# Designing a nanobody against a Cohnella S-layer homology protein

The target is an S-layer homology domain-containing protein from Cohnella.

Target sequence: MTREQLREQLVVLLYRYVQHNNRDITVTGDLSGFTDKDKIYDWANGSMKWAVGKGLISGIGNEMLDPSGTATRAEIAAILMRFLIGQDFI

Starting nanobody, numbered sequentially along the chain: QVQLVESGGGLVQAGGSLRLSCAASGSISNAIAIGWYRQAPGKQRELVAAIAIFDIIVYADSVKGRFTLSRDNAKNTVYLQMNSLKPEDTAVYYCNVKDNRDYWGQGTQVTVSS

The predicted pose of the binder on its target:
């Protein structure tokens, strides 16, 4: 496994797990406040909206999501922790 | 379909140690997360520790420094070493594998007496 992980790839992976386990995928967050929302690949757009709506991600500051940016291990761990702790995902 | 069998629970005095094991009937190497949850009477099931994708291990704050999670992929088994046990660690401990589906063991009772 490489050192690089794209933020939107992690989100898509978690979204697919939730979908396959018949959990709530209907929540959608508002991306209109993020200046780089157009940088989200088409295949990740729904998943990113879902993740924002669920509170798994909230941006990197300066009204940016940085969807194709490399996440640090600390950022990945924080997202995974929120996912694993969340009662919606147990 | 994966079946999970927990073992290693029991009664122990505060300050003591226990080692929980979870043997899986199939490969767990590609799971999103593998680990342990616990549920005390009257409480919701809560995360204890998990090994997730990218070899990231997460621990609940209440167990950090006292519990260690490890895995043996050849045996399809995960282990939870629990040291410095406290009465508040008393709960049923459930093995969980998050793969294409969510799999749970039957649970093993851990009781820590003061």
């Amino acid at each position: 496994m490489t050192r690089e992980q794209l933020r939107e790839q992690l989100v898509v992976l978690l979204y697919r797990y939730v979908q396959h386990n018949n959990r709530d995928i209907t929540v959608t967050g508002d991306l209109s406040g993020f200046t780089d929302k157009d940088k989200i690949y088409d295949w990740a757009n729904g998943s990113m909206k879902w993740a924002v709506g669920k509170g798994l991600i909230s941006g990197i500051g300066n009204e940016m999501l940085d969807p194709s940016g490399t996440a640090t291990r600390a950022e990945i761990a924080a997202i995974l922790m929120r996912f694993l702790i969340g009662q919606d995902f147990i | 379909q994966v079946q999970l069998v927990e073992s290693g629970g029991g009664l122990v005095q505060a300050g003591g140690s226990l080692r929980l094991s979870c043997a899986a009937s199939g490969s767990i190497s590609n799971a999103i997360a593998i680990g342990w949850y616990r549920q005390a009477p009257g409480k919701q099931r809560e995360l204890v520790a998990a090994i997730a994708i990218f070899d990231i291990i997460v621990y609940a704050d209440s167990v950090k420094g006292r519990f260690t999670l490890s895995r043996d992929n050849a045996k399809n088994t995960v282990y939870l070493q629990m040291n410095s046990l406290k009465p508040e660690d008393t709960a049923v401990y459930y093995c969980n594998v998050k793969d294409n589906r969510d799999y749970w063991g039957q649970g093993t009772q851990v009781t820590v007496s003061s």

All structures and outcomes here are computed, with each effect judged by comparing predicted interfaces rather than by experiment.

## 1. A33I

What happens when the binder's Ala33, in CDR1, grows into isoleucine?

Result: A33I is predicted to weaken binding and is dropped. Ala33 rests on the target's Leu84, and isoleucine also reaches Phe83. However, the binder's framework loses its hydrogen bonds from Tyr37 to the Leu84 backbone and from Arg45 to Gln87. The extra bulk may shift the neighboring framework.

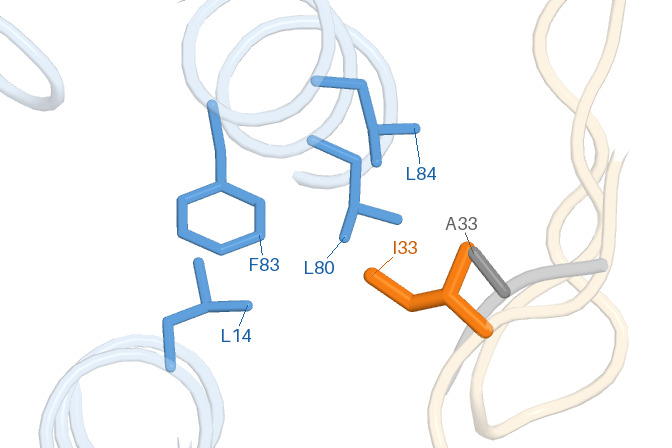
A33I near target Leu80, Phe83 and Leu84, with the old side chain gray, the new one orange and target residues blue. The close-ups each come from a single predicted structure, whose polar contacts are dashed; the text counts only contacts that most of the models share.

## 2. A33S, A50P, D55G

How does A33S in CDR1 fare alongside A50P and D55G in CDR2?

Result: The mutant scores below the starting design, which stays. Polar Ser33 only grazes the target's hydrophobic Leu84, while Pro50 now packs against it. Position 55 stays marginal to target Arg73, and binder Gln44 and Arg45 lose hold of Gln87. No single change can be blamed.

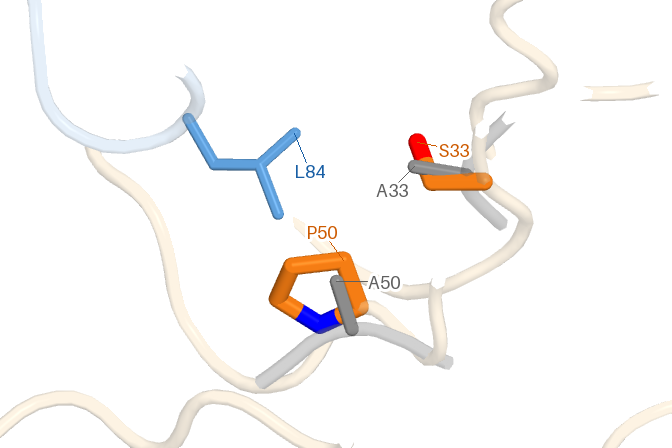
A50P and A33S beside target Leu84.

## 3. I32W, F54L, Y59F

What follows from I32W in CDR1, with F54L and Y59F in CDR2?

Result: Predicted binding is essentially unchanged, so none is kept. Ile32 packs on target Tyr17, and the larger tryptophan adds Leu13, Leu14 and Phe83. Leu54 trades the target's Gln5 and Ile76 for Arg3, Phe59 still skims Met81, and binder Lys98 loses its hydrogen bond to Phe89. Gains and losses may cancel.

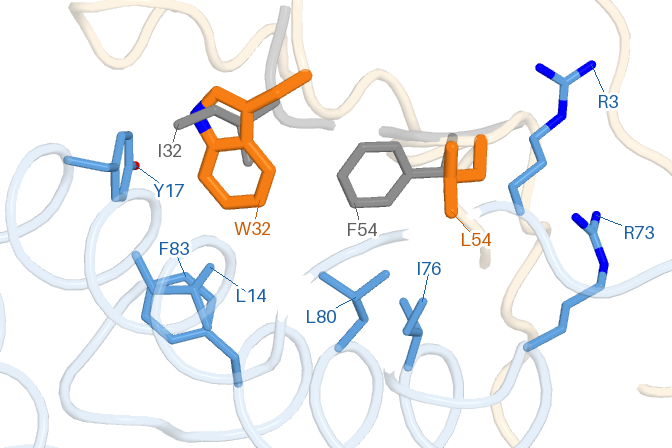
I32W and F54L with target Arg3, Leu14, Tyr17, Arg73, Ile76 and Phe83.

## 4. D55S, Y59R, D102N

Does it matter if CDR2 takes D55S and Y59R while CDR3 takes D102N?

Result: The mutant scores about level with the start and is set aside. Binder positions 55 and 59 remain peripheral. Neutral Asn102 gives up aspartate's salt bridge to target Arg23 and hydrogen bond to Tyr17, keeping the backbone bond to Asn21.

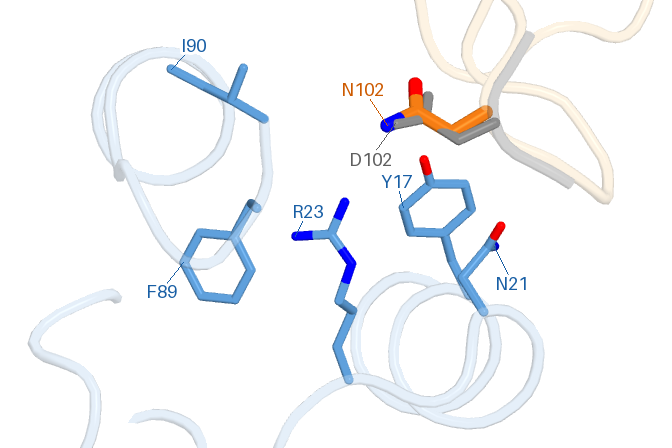
D102N near target Tyr17, Asn21 and Arg23.

## 5. A52H, D55S, I56Q

How does CDR2 respond to A52H, D55S and I56Q together?

Result: Binding is predicted to be far weaker, and the mutant is discarded. No reliable pose emerges, so its contacts are unknown. Originally, binder Ala52 grazes target Leu80, and Ile56 lies against Ile76, Ala77 and Leu80. Bulky histidine and polar glutamine plausibly suit this hydrophobic helix face poorly, though neither is tested alone.

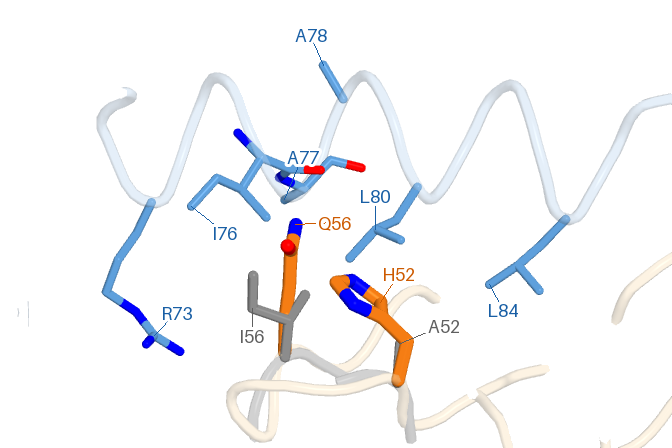
I56Q and A52H, laid onto the earlier design's pose, near target Ile76, Ala77, Leu80 and Leu84.

## 6. A52V

What about valine at position 52 of CDR2?

Result: A52V is predicted to strengthen binding and gives the best design so far. Valine packs on target Leu80, which alanine only brushes. The binder's Ile53 and Ile56 give up Leu80 and gain Ile76 and Arg73, respectively, while Phe54 reaches Arg3. A modest hydrophobic branch seems to fill a gap and reseat the loop.

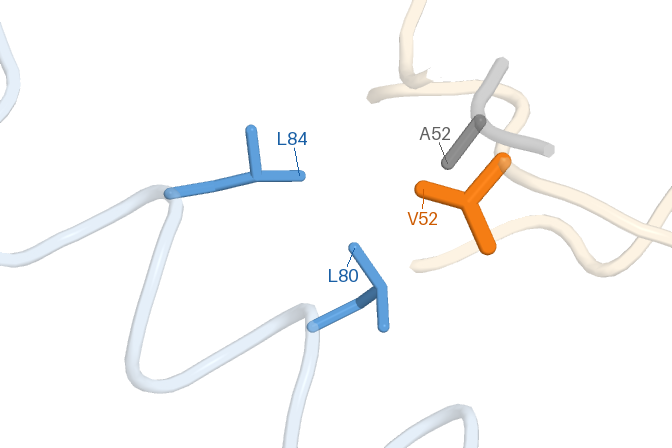
A52V beside target Leu80 and Leu84.

## 7. D102N

With Val52 in place, what does D102N do by itself in CDR3?

Result: The mutant is predicted to bind more tightly, and Asn102 is carried forward. It keeps the backbone bond to target Asn21 but loses the Arg23 salt bridge and the contacts with Tyr17. These losses do not explain the gain. One possibility is that a neutral amide is cheaper to strip of water than a carboxylate.

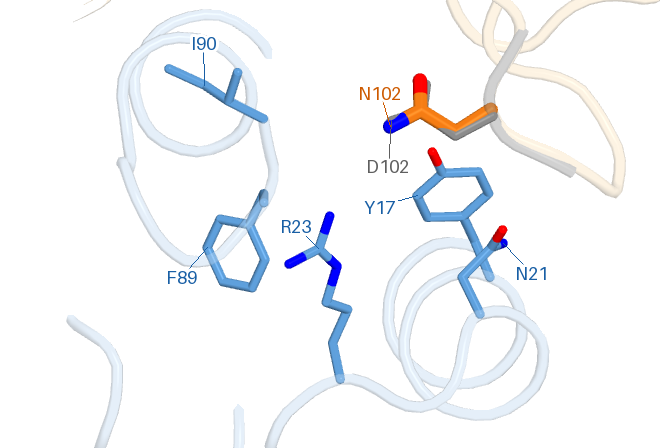
D102N with target Tyr17, Asn21, Arg23 and Phe89.

## 8. F54S

What if the aromatic Phe54 in CDR2 becomes a small, polar serine?

Result: F54S scores below the best design so far and is dropped. The backbone bond to target Arg73 survives, but packing on Arg3, Gln5 and Ile76 disappears. Binder Ile53 also moves from Ile76 to Leu80, and Ile32 loses Leu13. The cost may lie in this wider rearrangement.

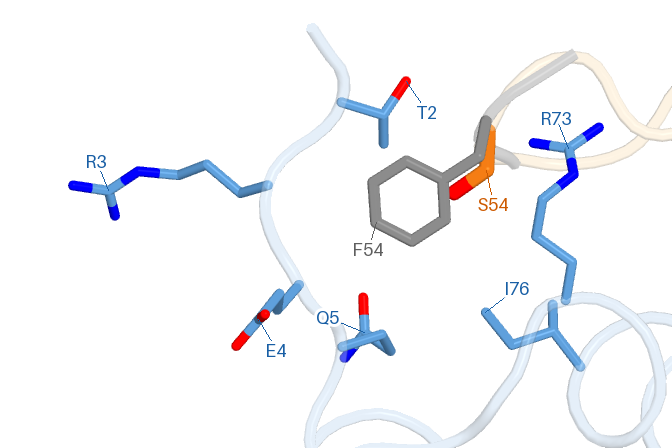
F54S near target Arg3, Gln5, Arg73 and Ile76.

## 9. V52A

Now that Asn102 is present, what does returning CDR2's Val52 to alanine do?

Result: Weaker binding is predicted, so valine stays. Alanine still packs on target Leu80, but binder Ile53 and Ile56 return to that residue, and the loop contacts gained with valine vanish. This supports the idea that Val52 positions its neighbors.

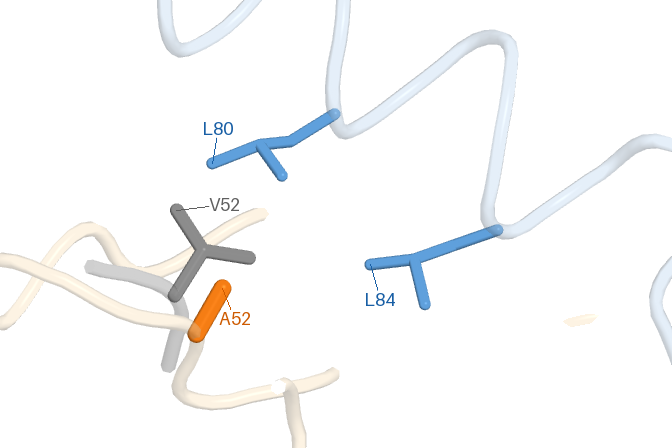
V52A beside target Leu80 and Leu84.

## 10. I34V

Does shortening Ile34 in CDR1 to valine make a difference?

Result: I34V leaves predicted binding about the same and is not adopted. Neither side chain touches the target steadily, so the missing carbon probably matters little to the interface.

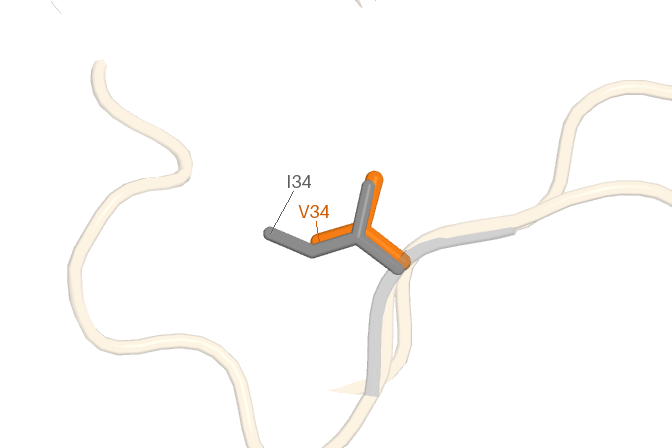
I34V, with no target residue close enough to draw.

## 11. D99E

What comes of lengthening Asp99 in CDR3 to glutamate?

Result: The mutant scores on a par with the best design so far, which stands. Both acids only skim target Tyr17, and the extra reach finds no new partner.

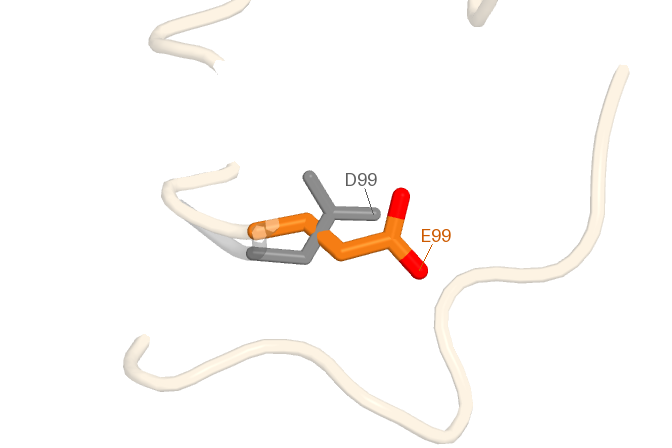
D99E, with no target residue near enough to show.

## 12. R101G

What happens when Arg101 in CDR3 loses its side chain?

Result: R101G has little predicted effect and is set aside. Arginine lightly touches the target's Tyr17, His20 and Asn21, and glycine still brushes Tyr17 and Asn21. The long, charged side chain appears dispensable.

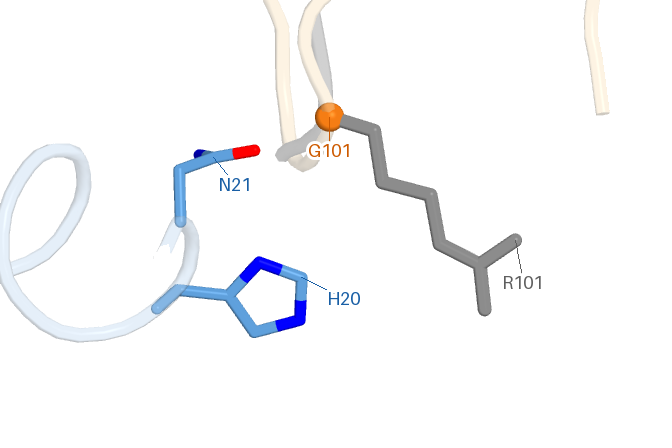
R101G near target His20 and Asn21.

## 13. K98I

How does hydrophobic isoleucine compare with Lys98 in CDR3?

Result: K98I is predicted to weaken binding greatly and is discarded. Lysine packs on target Tyr17 and Leu84 and hydrogen-bonds to the Phe89 backbone. Isoleucine packs on Tyr17 and Phe89 but loses Leu84 and the bond, while the binder's framework loses Gln87 and its Trp104 contact with Ile90. Lysine's long stem and charged tip probably help secure the target's C-terminal end.

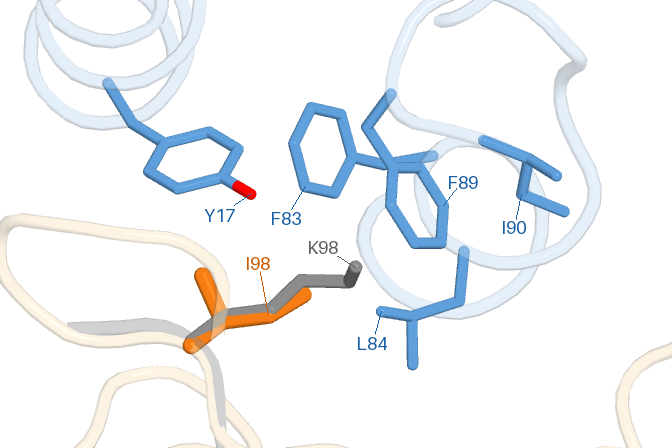
K98I among target Tyr17, Phe83, Leu84, Phe89 and Ile90.

## 14. F54G

And if Phe54 in CDR2 becomes glycine?

Result: Predicted binding holds roughly steady, and phenylalanine is retained. Like serine, glycine loses the packing on target Arg3, Gln5 and Ile76 while keeping the backbone bond to Arg73. Losing the ring therefore cannot alone explain serine's result. Glycine's flexibility may help, and here binder Ile32 keeps its contact with Leu13.

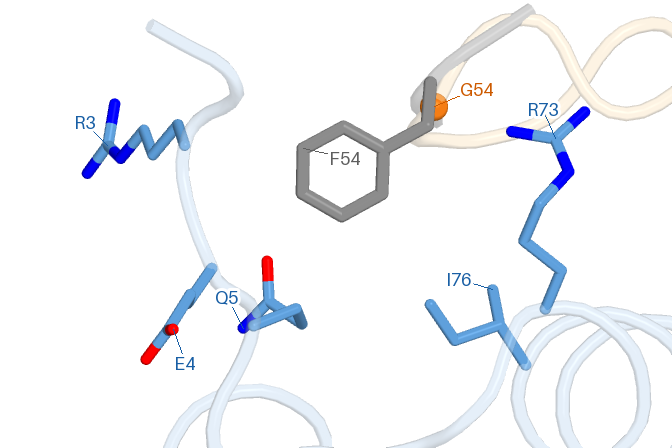
F54G near target Arg3, Gln5, Arg73 and Ile76.

## 15. Y59V

What does a smaller, branched valine do in place of CDR2's Tyr59?

Result: Y59V scores much like the best design so far and is left out. Either residue only grazes target Met81, suggesting that the ring contributes little.

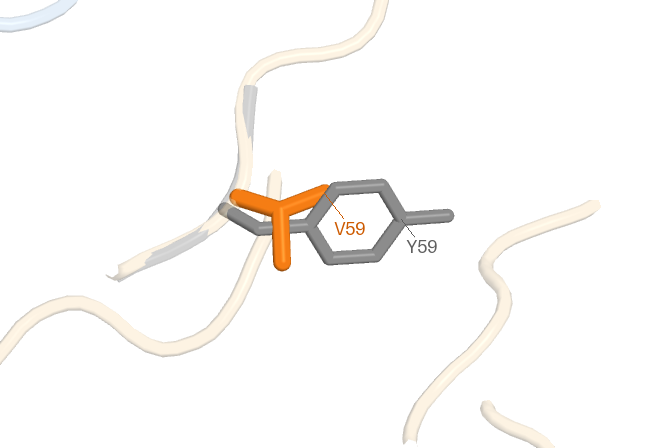
Y59V, with no target residue within drawing range.

## 16. Y59K

What about a positively charged lysine at the same position?

Result: Y59K makes no clear difference to predicted binding, so tyrosine remains. Lysine also just skims target Met81. Elsewhere, binder Arg101 gains hydrogen bonds to His20, without evident benefit.

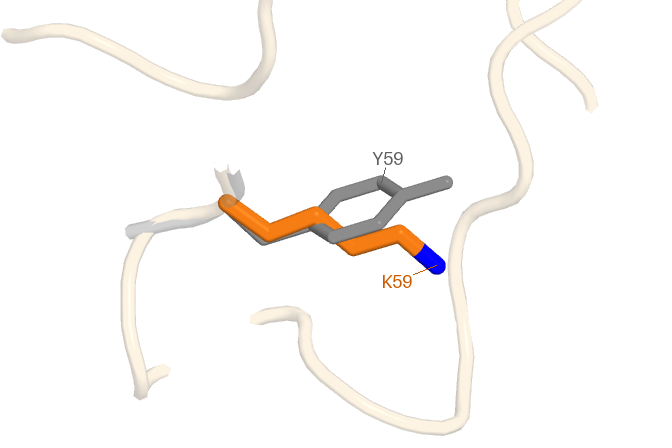
Y59K, with no target residue close enough to appear.

## 17. F54H, D99E, R101G

How does F54H in CDR2 combine with D99E and R101G in CDR3?

Result: The mutant is predicted to bind more tightly, and all three changes are kept. His54 loses target Ile76 but preserves the packing on Arg3 and Gln5 and the backbone bond to Arg73, and adds a hydrogen bond to Gln5. A polar ring plausibly suits these polar neighbors. Glu99 and Gly101 remain peripheral and were each neutral alone, which points toward histidine, although F54H is never isolated.

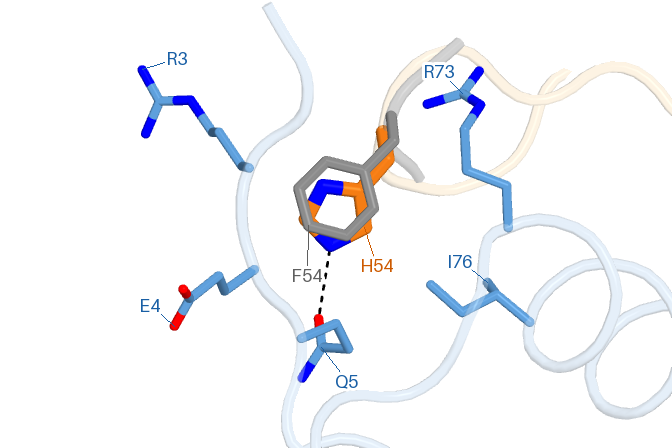
F54H with target Arg3, Gln5, Arg73 and Ile76.

## 18. I56L

Does swapping Ile56 in CDR2 for its isomer leucine matter?

Result: I56L scores about the same as the best design so far and is not taken up. Both pack on the target's Arg73, Ile76 and Ala77, so this patch seems to accept either branching pattern.

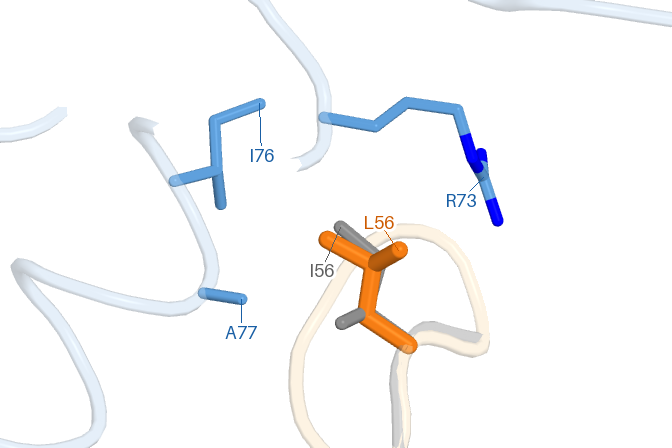
I56L against target Arg73, Ile76 and Ala77.

## The final design

The best design overall is mutant 17, carrying A52V, F54H, D99E, R101G and D102N. It is predicted to bind far more tightly than the start, with a confidently modelled interface.

Final sequence: QVQLVESGGGLVQAGGSLRLSCAASGSISNAIAIGWYRQAPGKQRELVAAIVIHDIIVYADSVKGRFTLSRDNAKNTVYLQMNSLKPEDTAVYYCNVKENGNYWGQGTQVTVSS

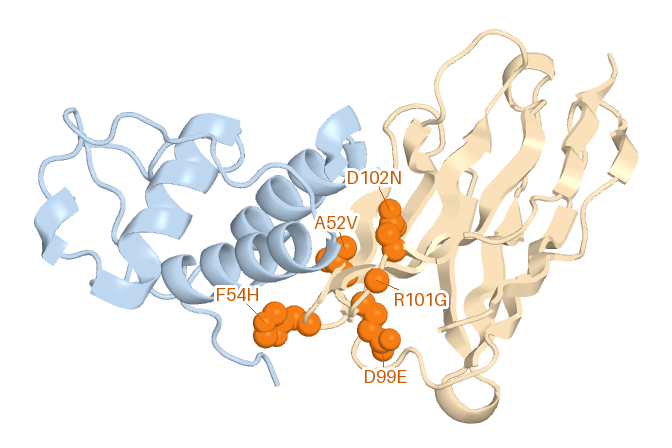
The final complex, with the target pale blue, the binder pale orange and side chains that differ from the start as orange spheres.

## What this target wants from a binder

The predictions favor hydrophobic cover for the target's helical face from Ile76 to Ile85, supplied by binder Ala33, Leu47, Val52, Ile53, Ile56 and Val58. Size matters: alanine beats isoleucine at 33, valine beats alanine at 52, and leucine matches isoleucine at 56. Binder Ile32 covers the target's Leu13 and Tyr17.

Around this core, they favor Lys98, which packs on target Tyr17 and Leu84 and bonds to the Phe89 backbone, with framework Tyr37 and Trp104 against Ile90. Neutral asparagine is preferred to aspartate at 102, where it packs on Tyr17 in the final model. Position 54 bonds to target Arg73 through its backbone, and histidine is its most promising side chain. Binder positions 34, 59, 99 and 101 tolerate the changes tried.

The predictions argue against isoleucine at 98 or 33, serine at 54, and the combination that puts histidine at 52 and glutamine at 56 against the hydrophobic helix.